# Mutating a nanobody against a Macrococcus DUF1033 family protein

The site on this DUF1033 family protein from Macrococcus posed a mixed chemical problem. Its aromatic side chains lay among many aspartates and glutamates, so a binder had to cover greasy rings while accommodating negative charges that are costly to remove from water.

Target sequence: MFQIKIMRADYEGWWLFEDWQEKVVLTKTFETRAEFMAGYQKQLIDLRQQYPNEVIGKYNIHAFYKNCELEFCEECDEDVQIYHSVIPLENGDVLQDGKLCKCIN

Starting nanobody (VHH): EVQLVESGGGLVQAGGSLRLSCVASGIKFLRYWMAWYRQPPGNERDWVATIRNTMPMYADSVKGRFTVSRDNAKNTLYLQMNSLEPEDTATYYCWDSRRRIWGQGTLVTVSS

Co-folded model of the target and the binder:
Amino acid sequence: MFQIKIMRADYEGWWLFEDWQEKVVLTKTFETRAEFMAGYQKQLIDLRQQYPNEVIGKYNIHAFYKNCELEFCEECDEDVQIYHSVIPLENGDVLQDGKLCKCIN
Amino acid sequence: EVQLVESGGGLVQAGGSLRLSCVASGIKFLRYWMAWYRQPPGNERDWVATIRNTMPMYADSVKGRFTVSRDNAKNTLYLQMNSLEPEDTATYYCWDSRRRIWGQGTLVTVSS
């Protein structure tokens, strides 16, 4: 079973801090690897149309943001950037970068 | 204006220890997560450790040997490096997640 989880958080998704699953706002499930790879590519394309900024970090995880999407961080006493990250999973485990192969642009 | 200044690097024998410091100046410090990275000679900058509040995370290559900590009263991030190996030779950088800024780095050389 393959999944894509979309996070909305004040940090990029590749950090996978222990509260990351609490930040998930959308989950998509796929039965086959082919359906998953197509869905993952489509998700990235859709987010590129919505967000002008994209960064890629550990595990080849993509995070998207727009400069005006901020939230007040009480611990920081400042507004902080909000990120939307696409987390790929196989059987409940976050896929490490080697499992996705470089077929996805 | 925020500046991050790393210190504590130097030459050390394999198996030895060093403690790195990163001092922030110019503003209130360390309310968010901070990290240490390192750049070995001729290589890319690699993540070493991150601390969010009191919760540390480590790269597999340093787990059990390195300890990240911070002292918010002194605006200082620390990296305690034990059991150093020649592969730990690198310029070490601290990084502030809130402002997305790097320090200038401090060189650690581990000789066999």
């Amino acid at each position: 079973m393959f999944q894509i989880k979309i996070m909305r958080a004040d940090y990029e998704g590749w950090w996978l801090f222990e509260d990351w699953q609490e930040k998930v706002v959308l989950t998509k499930t796929f039965e086959t690897r082919a359906e998953f790879m197509a869905g993952y590519q489509k998700q990235l394309i859709d987010l590129r149309q919505q967000y002008p900024n994209e960064v890629i970090g550990k595990y080849n995880i993509h995070a998207f943001y727009k400069n005006c999407e901020l939230e007040f961080c009480e611990e920081c006493d400042e507004d902080v950037q909000i990120y939307h990250s696409v987390i790929p999973l196989e059987n409940g485990d976050v896929l490490q970068d080697g499992k996705l192969c470089k077929c996805i642009n | 204006e925020v500046q991050l200044v790393e210190s504590g690097g130097g030459l050390v024998q394999a198996g030895g220890s060093l403690r790195l410091s990163c001092v922030a100046s110019g503003i209130k410090f360390l309310r968010y997560w901070m990290a240490w990275y390192r750049q070995p000679p001729g290589n890319e900058r690699d993540w070493v450790a991150t601390i969010r509040n009191t919760m540390p995370m480590y790269a597999d290559s340093v787990k059990g040997r390195f300890t990240v900590s911070r002292d918010n009263a002194k605006n200082t991030l620390y990296l305690q490096m034990n059991s150093l190996e020649p592969e730990d030779t690198a310029t070490y950088y601290c990084w502030d997640s809130r402002r997305r800024i790097w320090g200038q780095g401090t060189l650690v050389t581990v000789s066999s």

All structures and outcomes came from computation, not from experiment. Residues were numbered sequentially along each chain, without an antibody scheme. Every mutation was in the binder, and each design was made from the running best, which changed only where stated.

## R31S

The R31S variant was predicted to bind less tightly than the starting design. In CDR1, R31 had rested against target E75, and with serine no reliable pose emerged. Serine probably lacked the reach, and perhaps the charge, to suit this acidic stretch.

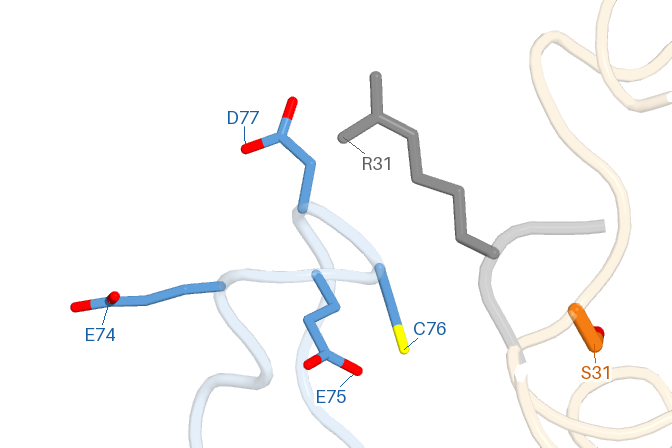
R31S overlaid on the earlier pose, with the old side chain gray, the new one orange and target E74, E75, C76 and D77 blue. These views use one predicted model apiece and draw its polar contacts as dashes; the text counts only contacts that most of the models share.

## S97N

With S97N in CDR3, the binder was expected to bind worse. S97 had made no consistent contact with the target, and the asparagine variant could not be placed with confidence, so the contacts did not explain the loss.

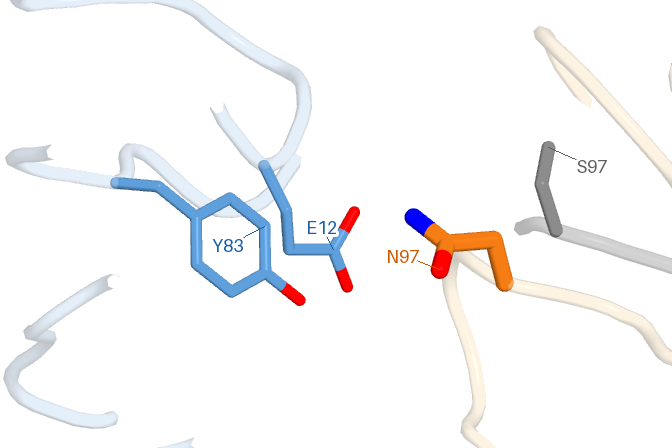
S97N with target E12 and Y83.

## M57T

The computed effect of M57T was unfavorable for binding. M57, in CDR2, had lain against the rings of target W15 and F17. The variant had no dependable pose, possibly because short, branched threonine could not reach as far across them as flexible methionine.

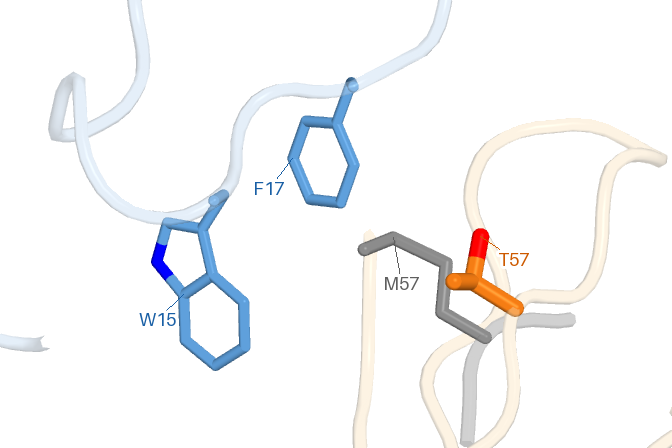
M57T beside target W15 and F17.

## R52D

Set against the running best, R52D was inferior in predicted binding. R52 of CDR2 had done double duty, leaning on target Y11 and F17 while forming a salt bridge with D19. The variant's pose was uncertain, but aspartate would be expected to cover less of the rings and repel the nearby acids.

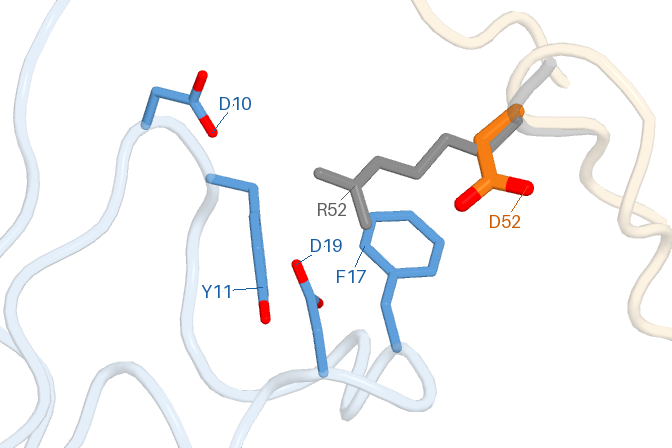
R52D overlaid on the earlier pose, with target D10, Y11, F17 and D19.

## M57F

After M57F, the complex was predicted to form less readily. Phenylalanine might seem a natural partner for target W15 and F17, which the methionine had touched, yet no convincing pose resulted. Hydrophobicity alone was apparently insufficient, and the rigid ring may have fitted this version of the interface poorly.

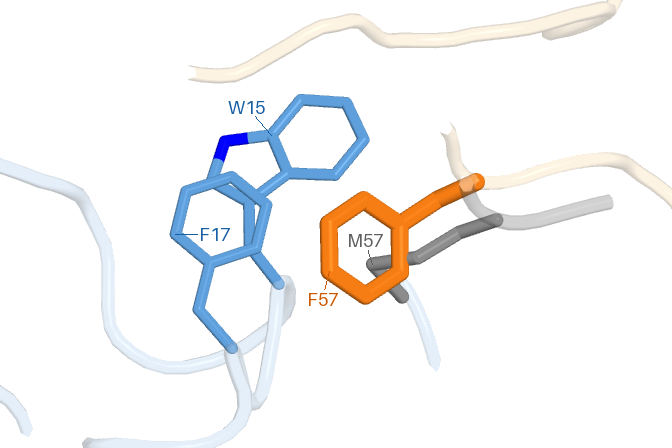
M57F near target W15 and F17.

## M55R and M57T

The variant with M55R and M57T, both in CDR2, was modelled as binding less tightly. M55 had only grazed target E18, whereas M57 had covered W15 and F17. No trustworthy pose showed whether arginine reached an acid, but it did not rescue the threonine that had already fared poorly alone.

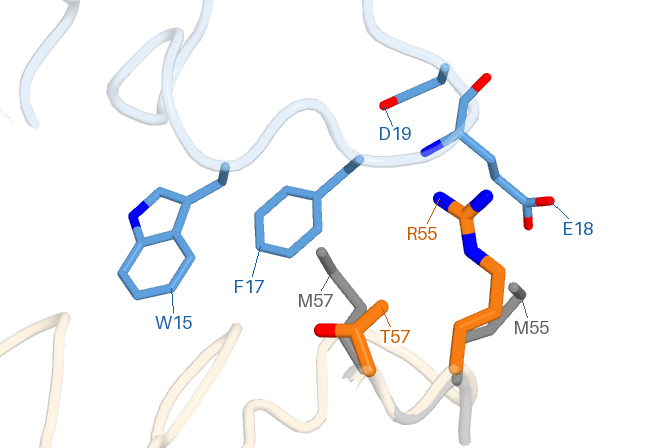
M55R and M57T overlaid on the earlier pose, with target W15, F17, E18 and D19.

## R52M

Making R52M worsened predicted binding and left the pose unresolved. Methionine could in principle lie against target Y11 and F17 as arginine had, but it could not form the salt bridge to D19. This suggested that charge mattered here as well as length.

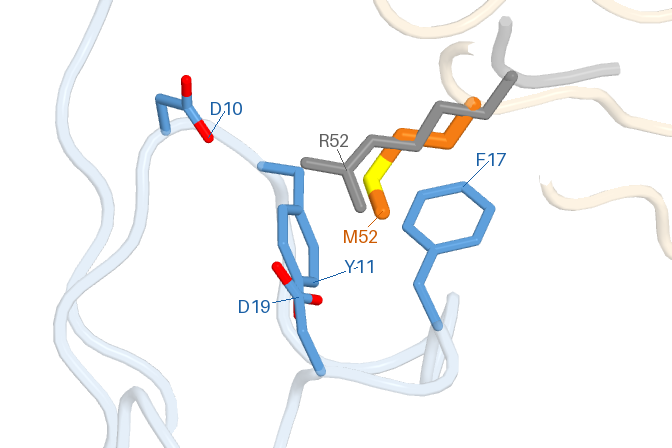
R52M among target D10, Y11, F17 and D19.

## W33L and S97N

Together, W33L and S97N were computed to favor binding, and this design became the running best. In CDR1, W33 had contacted target Y11, W15 and F17; the smaller leucine kept W15 and F17. In CDR3, N97 donated a hydrogen bond to target E12, where serine had lacked a steady partner.

The binder also shifted. Its Y32 reached target V80, its R52 formed a salt bridge with target D10, and its R98 hydrogen-bonded to the backbone of target D79. Since S97N alone had been unfavorable, removing the bulky tryptophan may have let the binder settle where asparagine became useful. W33L was never tried alone, so its separate contribution remained unknown.

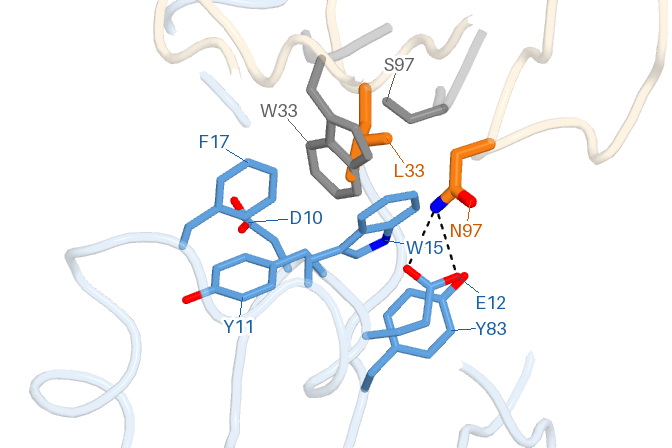
W33L and S97N with target D10, Y11, E12, W15, F17 and Y83.

## T50V and R52I

Compared with the new running best, the CDR2 pair T50V and R52I gave inferior modelled binding. Valine retained threonine's contacts with target W15 and F17. Isoleucine still met target Y11 and F17 but gave up arginine's salt bridges to D10 and D19.

The design removed a close approach between R52 and the similarly charged target K23, and binder L33 and M55 gained contact with target Y11 and D19, respectively. The lost salt bridges probably outweighed these gains, although removal of the T50 hydroxyl could also have contributed.

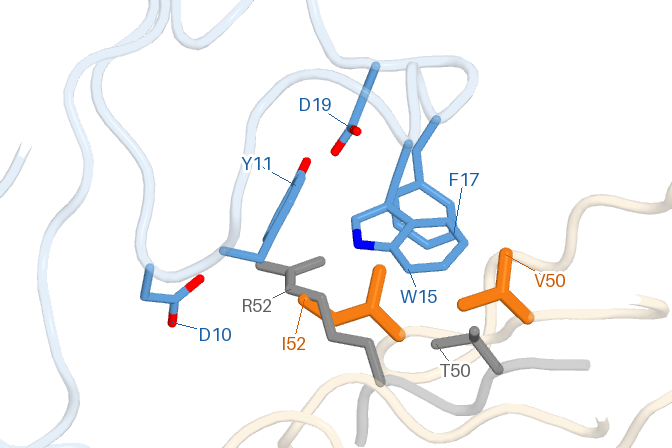
T50V and R52I with target D10, Y11, W15, F17 and D19.

## Y32P and L33R

With Y32P and L33R in CDR1, the complex was expected to form far less readily. Y32 had hydrogen-bonded to target D10 and nestled against D10, C73, C76 and V80, while binder L33 had covered target W15 and F17. No reliable pose remained. Proline removed the ring and hydroxyl and may have distorted the loop, while arginine brought charge to a hydrophobic contact. Either could have been responsible.

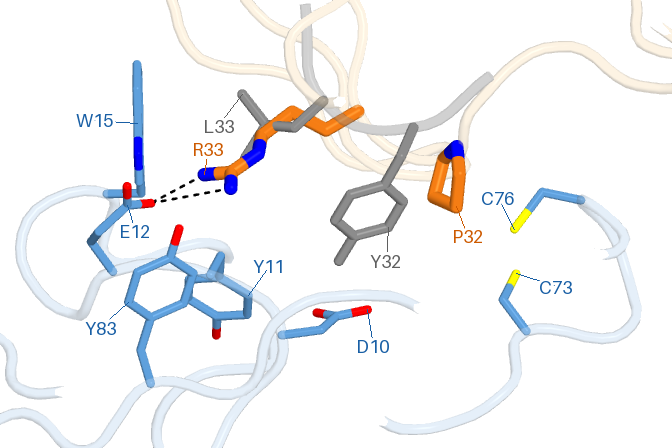
Y32P and L33R with target D10, Y11, E12, W15, C73, C76 and Y83.

## M57Y

The M57Y variant was predicted to bind more tightly and was carried forward. Methionine had touched target W15 and F17; tyrosine kept F17 and added a hydrogen bond to E18. A ring tipped with a hydroxyl seemed well matched to an aromatic residue beside an acid. That hydroxyl might explain the contrast with phenylalanine, but M57F had been tried before W33L and S97N shifted the pose, so the comparison was imperfect.

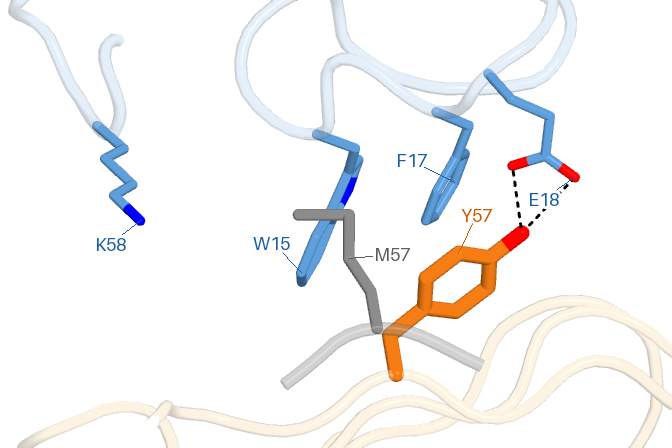
M57Y with target W15, F17, E18 and K58.

## T50S

Once T50S was made, predicted binding was far worse. Serine still touched target W15 and F17, but binder Y57 lost its hydrogen bond to target E18. The threonine methyl group may have tightened the packing that positioned CDR2, although the contact changes looked modest for so large a loss.

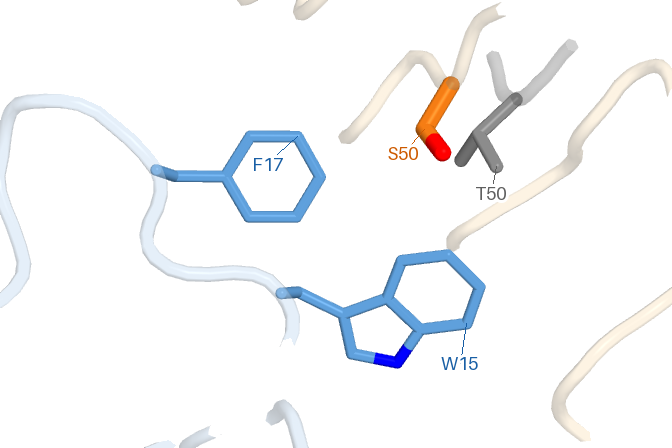
T50S beside target W15 and F17.

## R31T and R100P

The computed effect of R31T with R100P was strongly unfavorable. R31 had rested on target C76 and hydrogen-bonded to its backbone, whereas threonine scarcely reached it. In CDR3, proline replaced neither the salt bridge from R100 to target E12 nor its hydrogen bond to Y83.

The pose moved, separating binder L33 from target W15 and breaking the hydrogen bonds from binder N97 and R98 to target E12 and D79. Binder Y32 gained a bond to the target D10 backbone, and framework W47 met target K58, apparently without making up the difference.

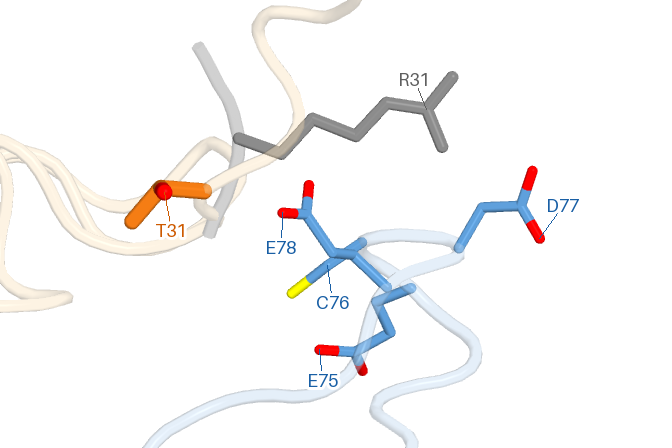
R31T with target E75, C76, D77 and E78.

## R31W and R99H

Against the running best, R31W with R99H was inferior in predicted binding. Tryptophan gave up arginine's hold on target C76 and only brushed E78. In CDR3, histidine lost the salt bridge that R99 had made with target E78, plausibly because it is shorter and mostly uncharged at neutral pH. Binder Y32 gained contact with target C73, but both mutated positions had largely disengaged.

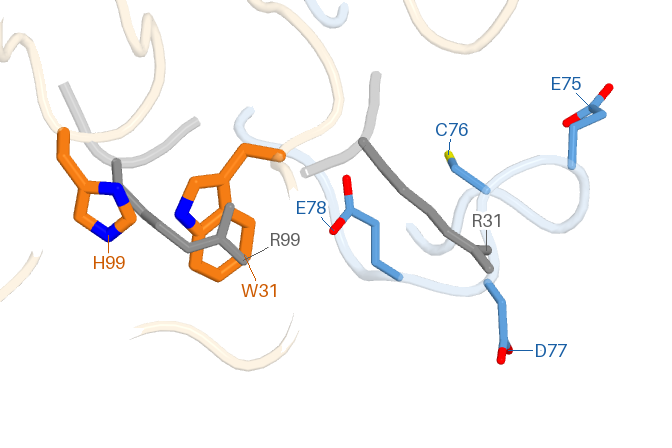
R31W and R99H with target E75, C76, D77 and E78.

## L33V

Following L33V, the modelled complex formed less readily. Valine contacted target W15 and F17 just as leucine had, and binder W47 and R98 gained packing against target K58 and E78, respectively. These contacts did not explain the decline, though the shorter side chain may have filled the space less snugly.

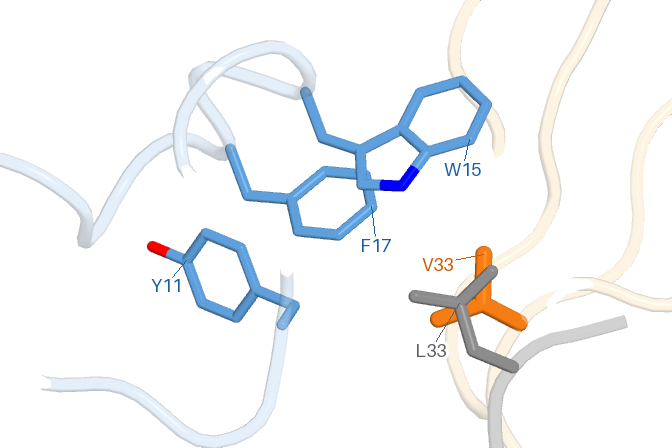
L33V beside target Y11, W15 and F17.

## F29W

The F29W variant was predicted to bind about as tightly as the running best and was not kept. F29, in CDR1, had only skimmed target D77, and tryptophan found no lasting partner. A larger ring seemed to matter little at this edge of the interface.

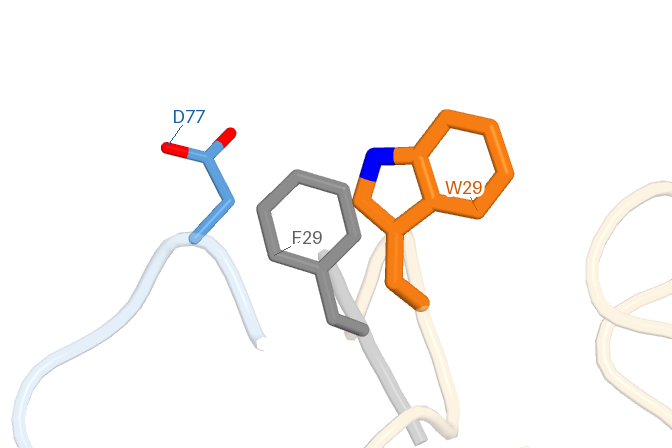
F29W with target D77.

## R100W

With R100W, the binder was expected to bind far worse. Tryptophan lay against target V55 but sacrificed the salt bridge to E12 and the hydrogen bond to Y83. Binder R31 also lost its packing against target C76. Hydrophobic bulk appeared to be a poor substitute for arginine's polar bonds in this part of CDR3.

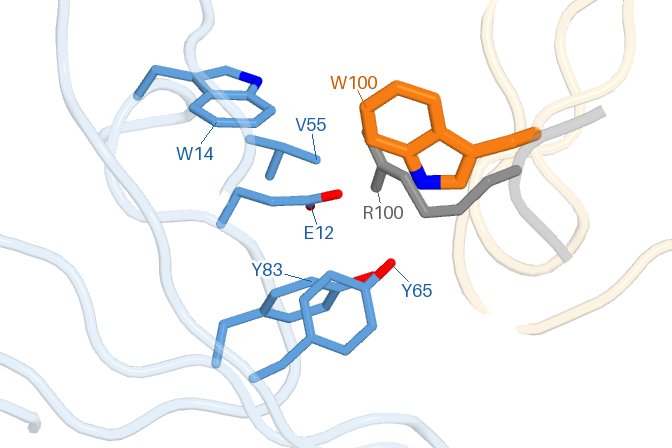
R100W among target E12, W14, V55, Y65 and Y83.

## N53R

N53R, in CDR2, had a favorable computed effect and joined the running best. Asparagine had touched and hydrogen-bonded to target E75, while arginine instead formed a salt bridge with target D10. Binder R31 lost its hydrogen bond to the target C76 backbone. On such an acidic surface, the new charge pair was probably worth more than the bonds surrendered.

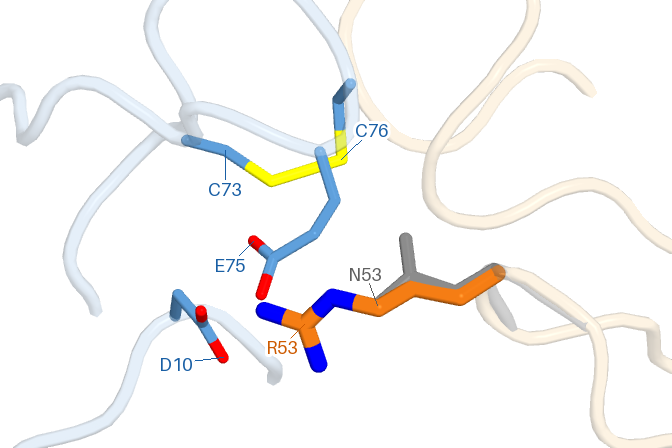
N53R with target D10, C73, E75 and C76.

## F29K and R99H

Beside the running best, F29K with R99H showed inferior predicted binding. Where F29 had been disengaged, lysine formed a salt bridge with target D77 and hydrogen bonds to the C76 and D77 backbone. Binder R31 gained a salt bridge to target E78, the binder Y32 backbone bonded to that same acid, and binder R53 met target C76.

However, H99 again lost arginine's salt bridge to target E78, and binder R98 let go of target D79 and V80. Both designs containing R99H declined, suggesting that this CDR3 arginine mattered, although the mutation was never isolated.

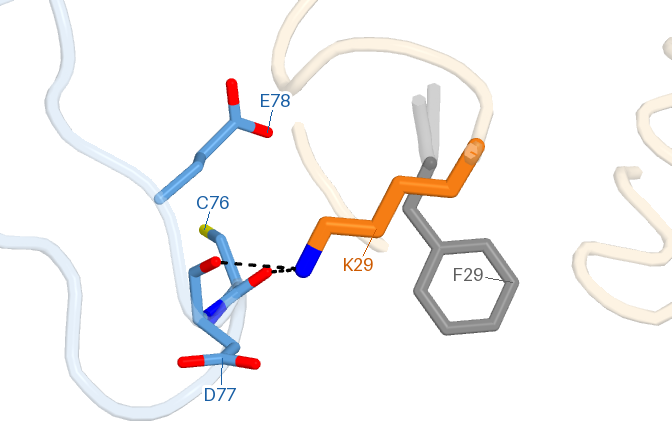
F29K with target C76, D77 and E78.

## The final design

The best design overall carried W33L, N53R, M57Y and S97N. It was predicted to bind far better than the starting nanobody, with moderate confidence in the modelled interface.

Final sequence: EVQLVESGGGLVQAGGSLRLSCVASGIKFLRYLMAWYRQPPGNERDWVATIRRTMPYYADSVKGRFTVSRDNAKNTLYLQMNSLEPEDTATYYCWDNRRRIWGQGTLVTVSS

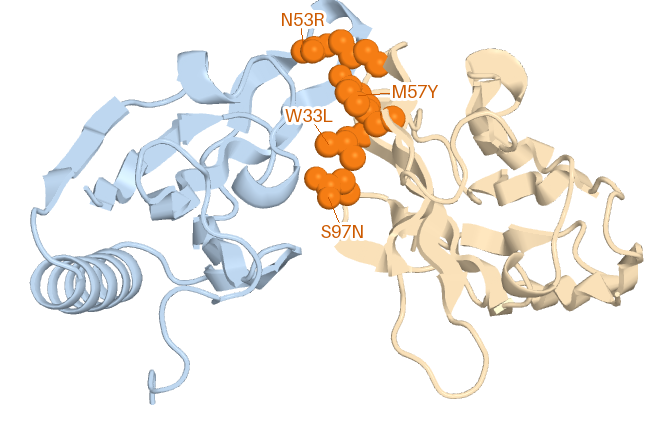
The whole final complex, with the target pale blue, the binder pale orange and the side chains changed from the start as orange spheres.

## What the predictions favored

Over target W15 and F17, the predictions favored closely fitted packing from binder L33, W47 and T50, with Y57 linking target F17 to E18. Leucine at 33 was favored in combination with asparagine at 97, a hydrogen-bond donor to target E12. Binder Y32 supplied a ring against target C76 and V80 and a hydrogen bond to D10.

The surrounding acids called for long, positive side chains. Binder R52, R53, R99 and R100 paired with target D19, D10, E78 and E12, respectively, while binder R31 and R98 bonded to the target backbone at E75 and D79.

The changes to avoid were shortening binder L33 or T50, replacing the engaged arginines with neutral or acidic residues, and combining proline at 32 with arginine at 33. Added positive charge was not sufficient in itself: it was favored where it reached a target acid while the aromatic packing and CDR3 contacts stayed intact.